Target, the mRNA-degrading endonuclease RelE of an actinomycete RelBE toxin-antitoxin system: MSTPEHGHDEEQRQPYTLTLRRPARRALAEELPLEAAIAVGELLSGDLLTSPRRVGKRLYPPLDHLYSARRGEYRILYEINDHTRTVTVASIRHRRDAYHT

Starting nanobody (VHH): QLQLVESGGGLVQPGGSLRLSCEASGFNFTIFLAGWYRQAPGKQRELVAFILLSGRTTYADSVKGRFTISRDNAKNTVYLQMNSLRPEDTAIYYCATLLEDIDNPGTLGRYWGKGTPVTVSS

A model of the two together, with the target as the first chain:
């Protein structure tokens, strides 16, 4: 993890703010197995908010407004809004359930 | 406005104990999840302990049985009780949190403390 502590970042940019849509919040708070919740929690409290484009891949059209990152058997789907500097996590789902959106 | 204040570090002899505190001060938020990390000189930062909103916890193998993470939601404080300390535990300890806006569930901010040094030495 890289934090922008002590003002040492390249451009002195603030990290993105984080919003979890209801399914993602529920997954992290209640549903994920412990090891998955920790791995996702580390992502959300670290690199996702400092380097959201580096930690995941942009999806293909028509879903190209979304990015996907993986931690273990789980996919984290998120949007990046540079205007508001917000990362919105839409879902955290097991890879077997990826076909159910 | 929002601040994490770490305390409880210091110099301690091997076998001793310390209790670290991480208080989230500010208005209208709660701790969604938190962890303690540490970084020794010349080493990469490592996760020591993690606590979820549900209260479930996990620990690095090197500290299992010796360290206990806990939380006090009324005080918005996370603790790390460190027992049976060893020279290898010497590091700067950082509290890392996701704080949730009480009025807007799902809106979270990432906050890290400035670190509190712990030295275990004879």
């Amino acid at each position: 993890m890289s934090t922008p502590e002590h003002g040492h970042d390249e451009e002195q940019r603030q990290p993105y703010t984080l919003t979890l849509r209801r399914p993602a919040r529920r997954a992290l708070a209640e549903e994920l197995p412990l090891e998955a919740a920790i791995a996702v929690g580390e992502l959300l409290s670290g690199d996702l908010l400092t380097s959201p484009r580096r930690v995941g891949k942009r999806l293909y059209p028509p879903l190209d407004h979304l990015y996907s990152a993986r931690r273990g058997e789980y996919r984290i789907l998120y949007e990046i809004n540079d205007h508001t500097r917000t990362v919105t996590v839409a879902s955290i789902r097991h890879r077997r359930d990826a076909y159910h959106t | 406005q929002l601040q994490l204040v770490e305390s409880g570090g210091g110099l301690v002899q091997p076998g001793g104990s310390l209790r670290l505190s991480c208080e989230a001060s500010g208005f209208n938020f709660t701790i969604f999840l938190a962890g303690w990390y540490r970084q020794a000189p010349g080493k990469q930062r490592e996760l020591v302990a993690f606590i979820l909103l549900s209260g479930r916890t996990t620990y690095a193998d090197s500290v299992k049985g010796r360290f206990t993470i806990s939380r006090d939601n009324a005080k918005n404080t996370v603790y790390l009780q460190m027992n049976s300390l060893r020279p290898e535990d010497t590091a700067i300890y950082y509290c890392a949190t996701l704080l949730e806006d009480i009025d807007n569930p799902g809106t979270l901010g990432r906050y890290w403390g400035k670190g509190t040094p712990v030295t275990v030495s004879s």

The site on RelE combined a strand (L18 to L20), helical residues between R25 and S45, and an intervening loop (E30 to P33). Numbering is sequential along each chain, with no antibody scheme. All structures and binding changes here were computed, not observed. Each step edited the best design so far, the parent sequence.

Step 1 made L98Y, G106V and R110T in CDR3. L98 and R110 had rested against target S45, while G106 shared a backbone hydrogen bond with target L20. With these edits, predicted binding went down sharply. The model found no reliable pose, leaving the cause unclear.

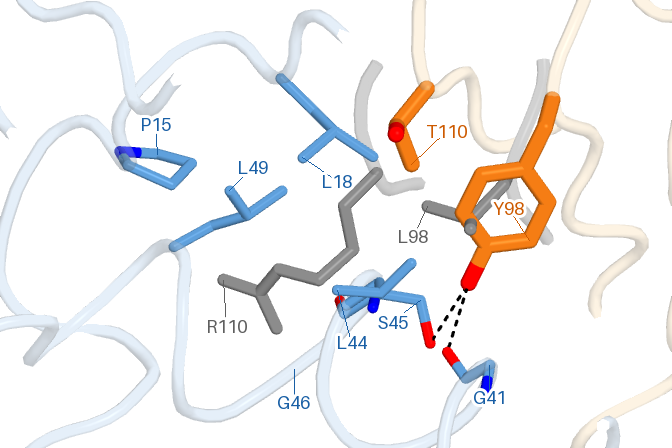
L98Y and R110T near target L18, G41 and S45, with old side chains gray, new ones orange and target residues blue. Each close-up shows one of several predicted models, with close polar atoms joined by dashes; only those that persist from model to model count as bonds in the text.

Step 2 combined F29Y in CDR1 with S54N and T57S in CDR2. F29 had no consistent contact, while S54 and T57 grazed target A29 and L34, respectively. What the trio did, basically, was boost predicted binding, and all three entered the parent sequence. The new residues were just as peripheral, so contacts did not explain the gain.

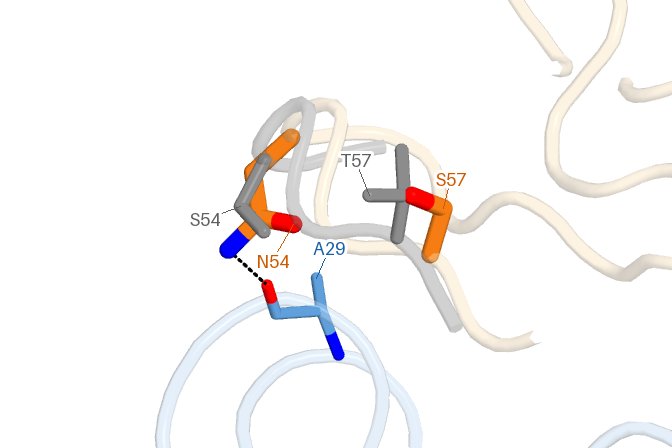
S54N and T57S with target A29.

Step 3 made F32E, R56L and R110N. In CDR1, F32 had covered target L20, R25, L28 and A29. R56 and R110 had hydrogen-bonded to the target backbone at L32 and S45, respectively, and packed nearby. Once the edits were in, expected affinity was far lower. No dependable pose emerged, and the loss could not be assigned to one edit.

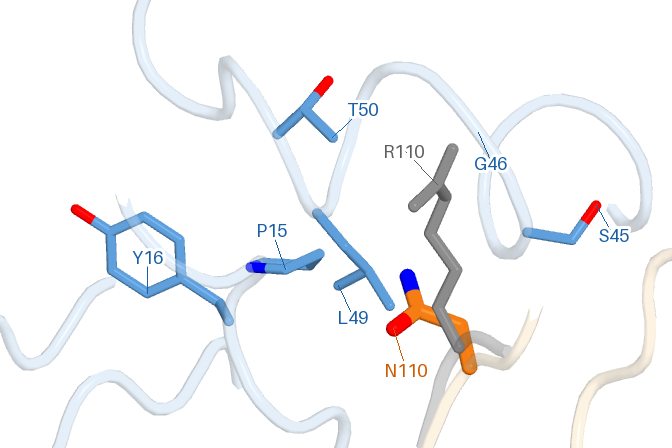
R110N, overlaid on the parent's pose, near target S45 and L49.

Step 4 tried F50M, L53W and T58V in CDR2. F50 had touched target I38 and G41, L53 had skimmed target R25 and A29, and T58 had met target I38. With these changes, modelled binding went down. M50 shifted to target G41 and E42, V58 kept its contact, and W53 reached target L28 and A37, hydrogen-bonding to the former's backbone. Perhaps these gains did not repay the loss of the ring over I38.

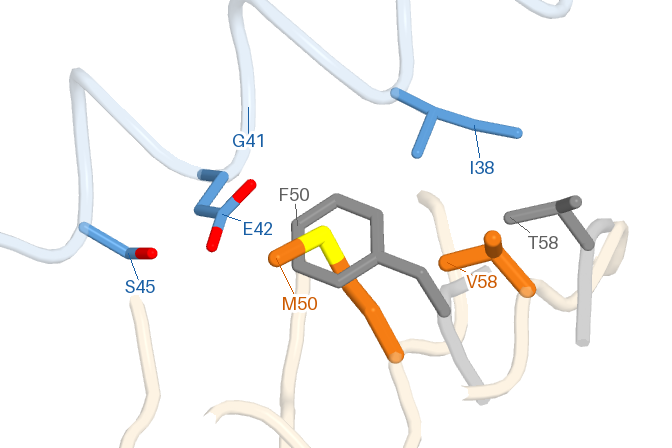
F50M and T58V near target I38, G41 and E42.

Step 5 paired N54Y with R56I. N54 had brushed target A29, and R56 had bonded to the target L32 backbone while lying against L34. The effect was a large reduction in predicted binding. Y54 packed against target A29 and E30, and I56 still touched L34, but isoleucine cannot donate a side-chain hydrogen bond, which may have contributed.

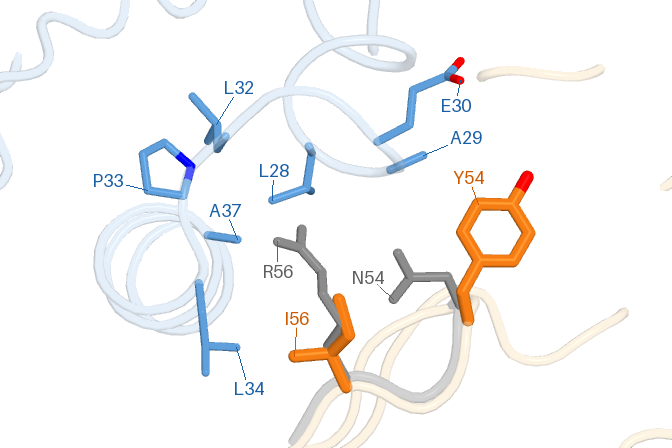
R56I and N54Y along target A29 to L34.

Step 6 made F32M alone, replacing the ring that lay over target L20, R25, L28 and A29. Once it was in, computed affinity was much lower. The binder could no longer be placed confidently, suggesting that this patch needed a flat, rigid ring and that a flexible hydrophobic chain was no substitute.

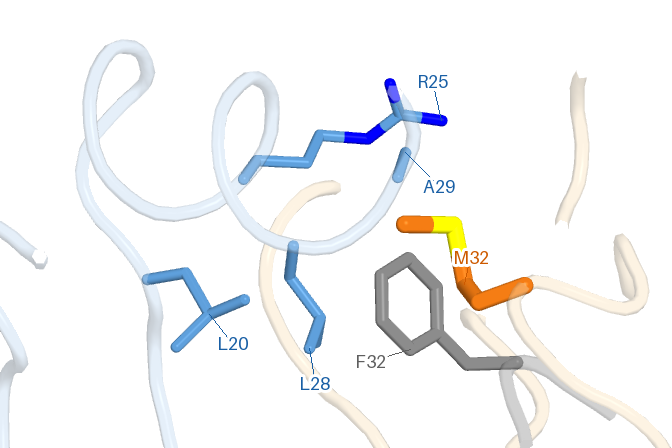
F32M with target L20, R25, L28 and A29.

Step 7 made L98F and R110K. L98 had contacted target L18, L44 and S45, while R110 had touched target S45 and L49 and bonded to the S45 backbone. With this pair, predicted binding went up, and both were carried forward. F98 lay on target G41 and S45, and K110 on S45. Elsewhere, binder N54 reached target E30, and binder T107 hydrogen-bonded to target T19. A helical glycine leaves room for a ring, which may have suited F98, though neither edit was tested alone.

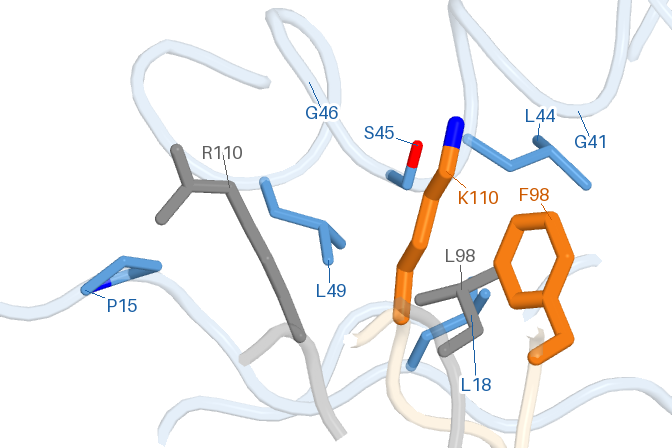
L98F and R110K near target G41, L44, S45 and L49.

Step 8 combined L33M, F98Y and G106I. L33, in CDR1, had packed against target L28, F98 against target G41 and S45, and G106 had paired with the target L20 backbone. What these did was reduce modelled binding. M33 made only glancing contacts, Y98 bonded to the backbone of target G41 and E42, and I106 kept the pairing while touching target T19. Hydrogen bonds from binder R56 to target E30 and binder T107 to target T19 disappeared, possibly outweighing the additions.

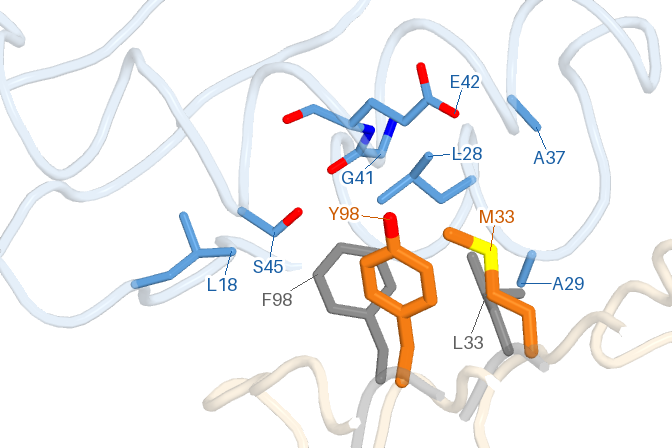
F98Y and L33M near target L28, G41 and E42.

Step 9 made G106Q, at the residue whose backbone bonded to target L20. With glutamine there, expected affinity was far lower. No convincing pose remained. Glycine's small size or backbone freedom probably helped CDR3 meet the strand, although isoleucine had shown that a side chain need not break the pairing.

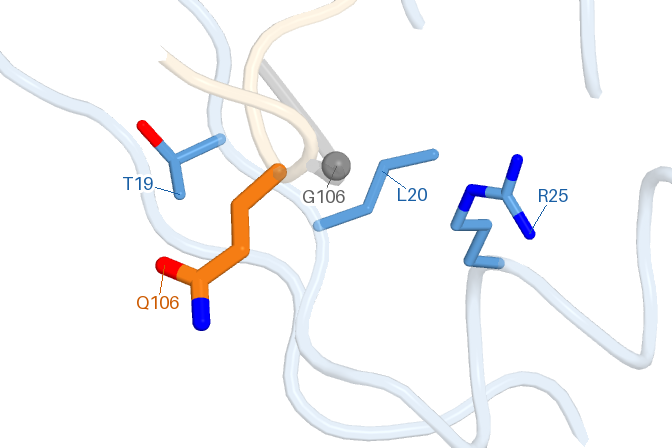
G106Q near target T19, L20 and R25.

Step 10 made L33N, replacing the leucine that leaned on target L28. Predicted binding went up greatly, and N33 joined the parent sequence. It hydrogen-bonded to the target L28 backbone, and binder N54 gained a backbone-to-backbone bond with target A29. The short amide likely satisfied an exposed backbone group near the helix end, which leucine could not do.

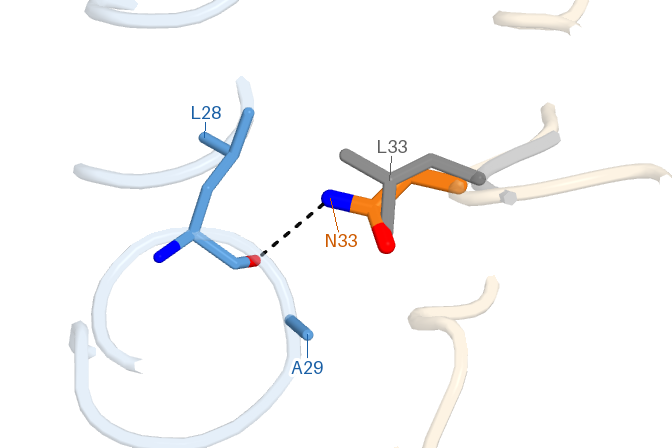
L33N beside target L28 and A29.

Step 11 tried F98L, G106S and L108V. F98 had covered target G41 and S45, while G106 and L108 had paired with the target backbone at L20 and L18. Together, the edits cut computed binding severely. Both strand bonds survived, but L98 hardly reached target S45, and the bonds from binder N54 to target A29 and binder T107 to target T19 were lost. Any of these losses could have mattered.

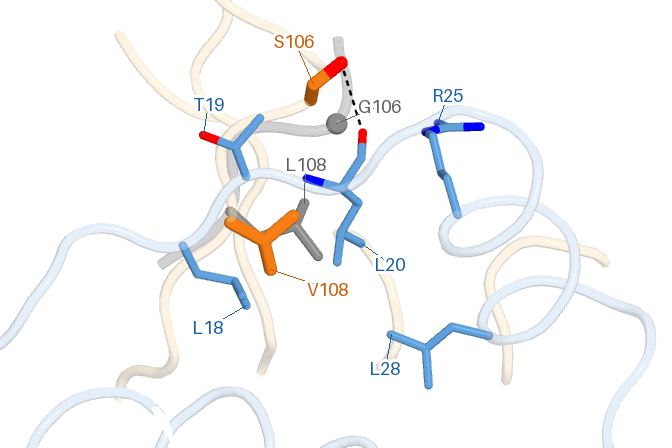
L108V and G106S along target L18, T19 and L20.

Step 12 made L52H in CDR2, where leucine had sat against target A29 and L34. Once it was in, predicted affinity was much lower. H52 kept those contacts and added target E30 and A37, but binder N54 lost its backbone bond to A29. A polar ring was probably a poor fit for this largely nonpolar spot.

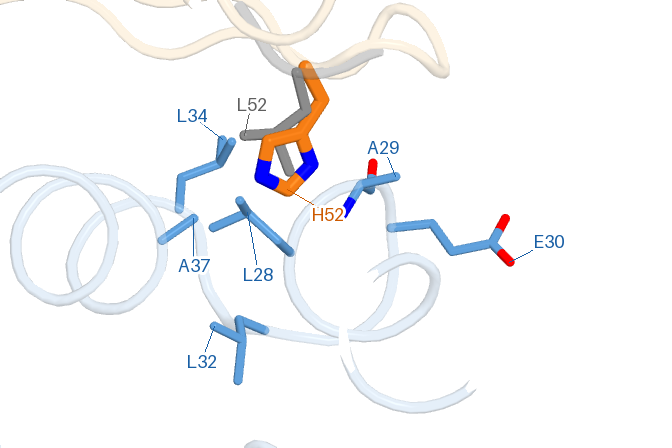
L52H among target A29, E30, L34 and A37.

Step 13 paired N33I with K110E. N33 had bonded to the target L28 backbone, and K110 had touched target S45. With both edits, modelled binding went down steeply. I33 merely packed against L28, while E110 gained a hydrogen bond to S45, and the backbone bond to target A29 passed from binder N54 to L53. Losing the amide was a likely cost given step 10, though the charge reversal may also have hurt.

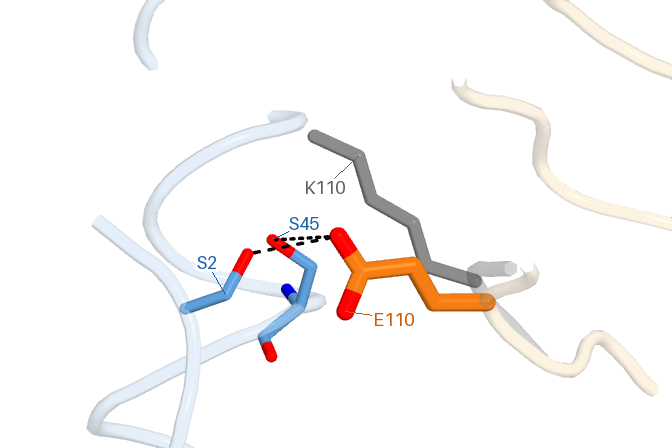
K110E with target S2 and S45.

Step 14 made L53S, S57T and F98K. L53 had rested on target A29, S57 had grazed target L34, and F98 had covered target G41 and S45. What this did, basically, was reduce predicted binding. S53 and T57 kept similar contacts, and K98 hydrogen-bonded to S45 and the G41 backbone. Those bonds may have been worth less than aromatic packing.

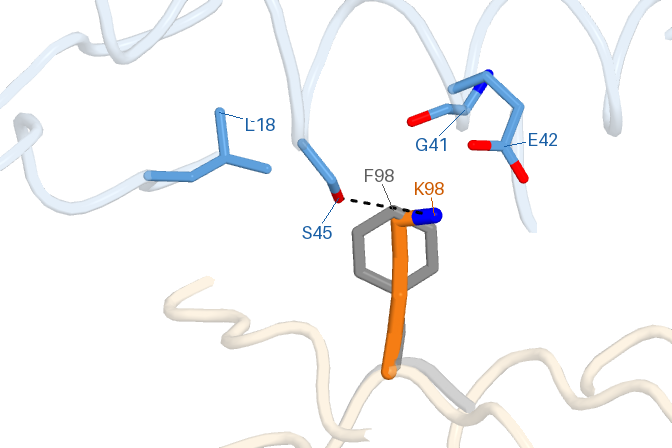
F98K near target G41, E42 and S45.

Step 15 combined L53Y, R56Y and L108V. L53 had touched target A29, R56 had bonded to the backbone of target E30 and L32, and L108 had engaged target L18 and L20. With the three in place, expected affinity was far lower. Y53 and V108 preserved their contacts, but Y56 only packed against target L34, and binder L52 slipped off target A29. The missing arginine bonds were again a plausible cause.

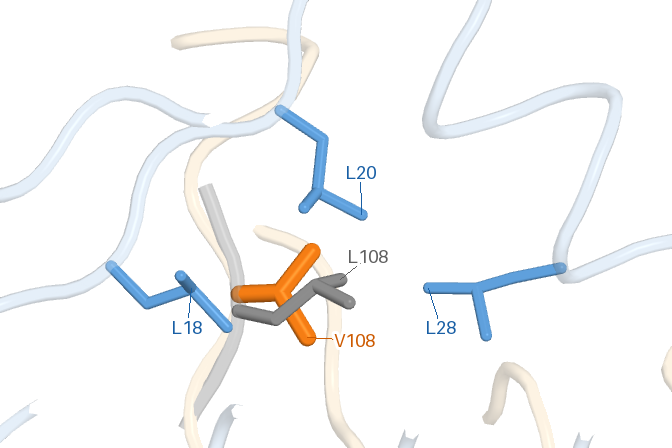
L108V near target L18, L20 and L28.

Step 16 made T107S in CDR3, where threonine had hydrogen-bonded to target T19. Predicted binding stayed about where it was, and the parent sequence was kept. S107 only brushed target L18 and T19, suggesting that the bond had contributed little.

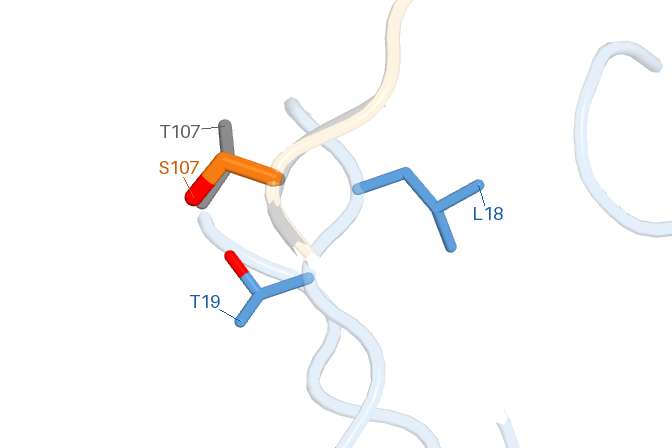
T107S beside target L18 and T19.

The best design came from step 10 and carried F29Y, L33N, S54N, T57S, L98F and R110K. It had a confidently modelled interface and was predicted to bind far better than the start.

Final sequence: QLQLVESGGGLVQPGGSLRLSCEASGFNYTIFNAGWYRQAPGKQRELVAFILLNGRSTYADSVKGRFTISRDNAKNTVYLQMNSLRPEDTAIYYCATFLEDIDNPGTLGKYWGKGTPVTVSS

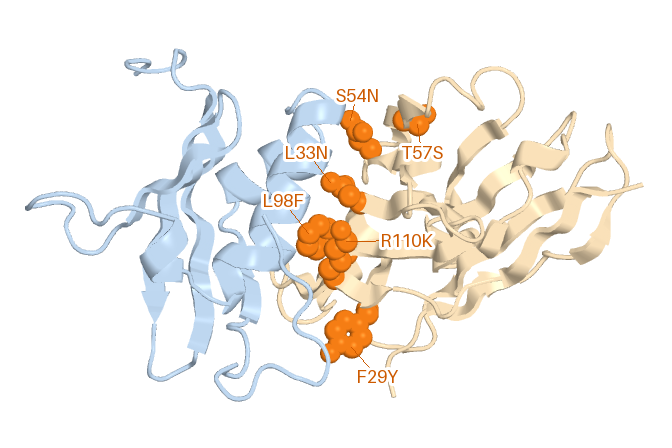
The final complex, with the target pale blue, the binder pale orange and side chains that differ from the start as orange spheres.

Overall, the predictions favored hydrogen bonds to RelE's backbone alongside well-fitted nonpolar packing. Single edits gave the clearest evidence: the binder did best with aromatic F32 over target R25, L28 and A29, a short amide at 33 for the target L28 backbone, aliphatic L52 against target A29 and L34, and glycine at 106 beside the strand. Combined edits pointed more tentatively to binder F50 on target I38, R56 bonding to the target loop, F98 over target G41 with K110 nearby, and L108 on the strand. Binder E100 formed a salt bridge with target R25 but was never varied, while binder position 107 tolerated serine.

The predictions disfavored methionine at 32, histidine at 52, glutamine at 106 and, less certainly, hydrophobic replacements for R56. Extra contacts alone were a poor guide, especially when an existing bond to the target backbone was lost.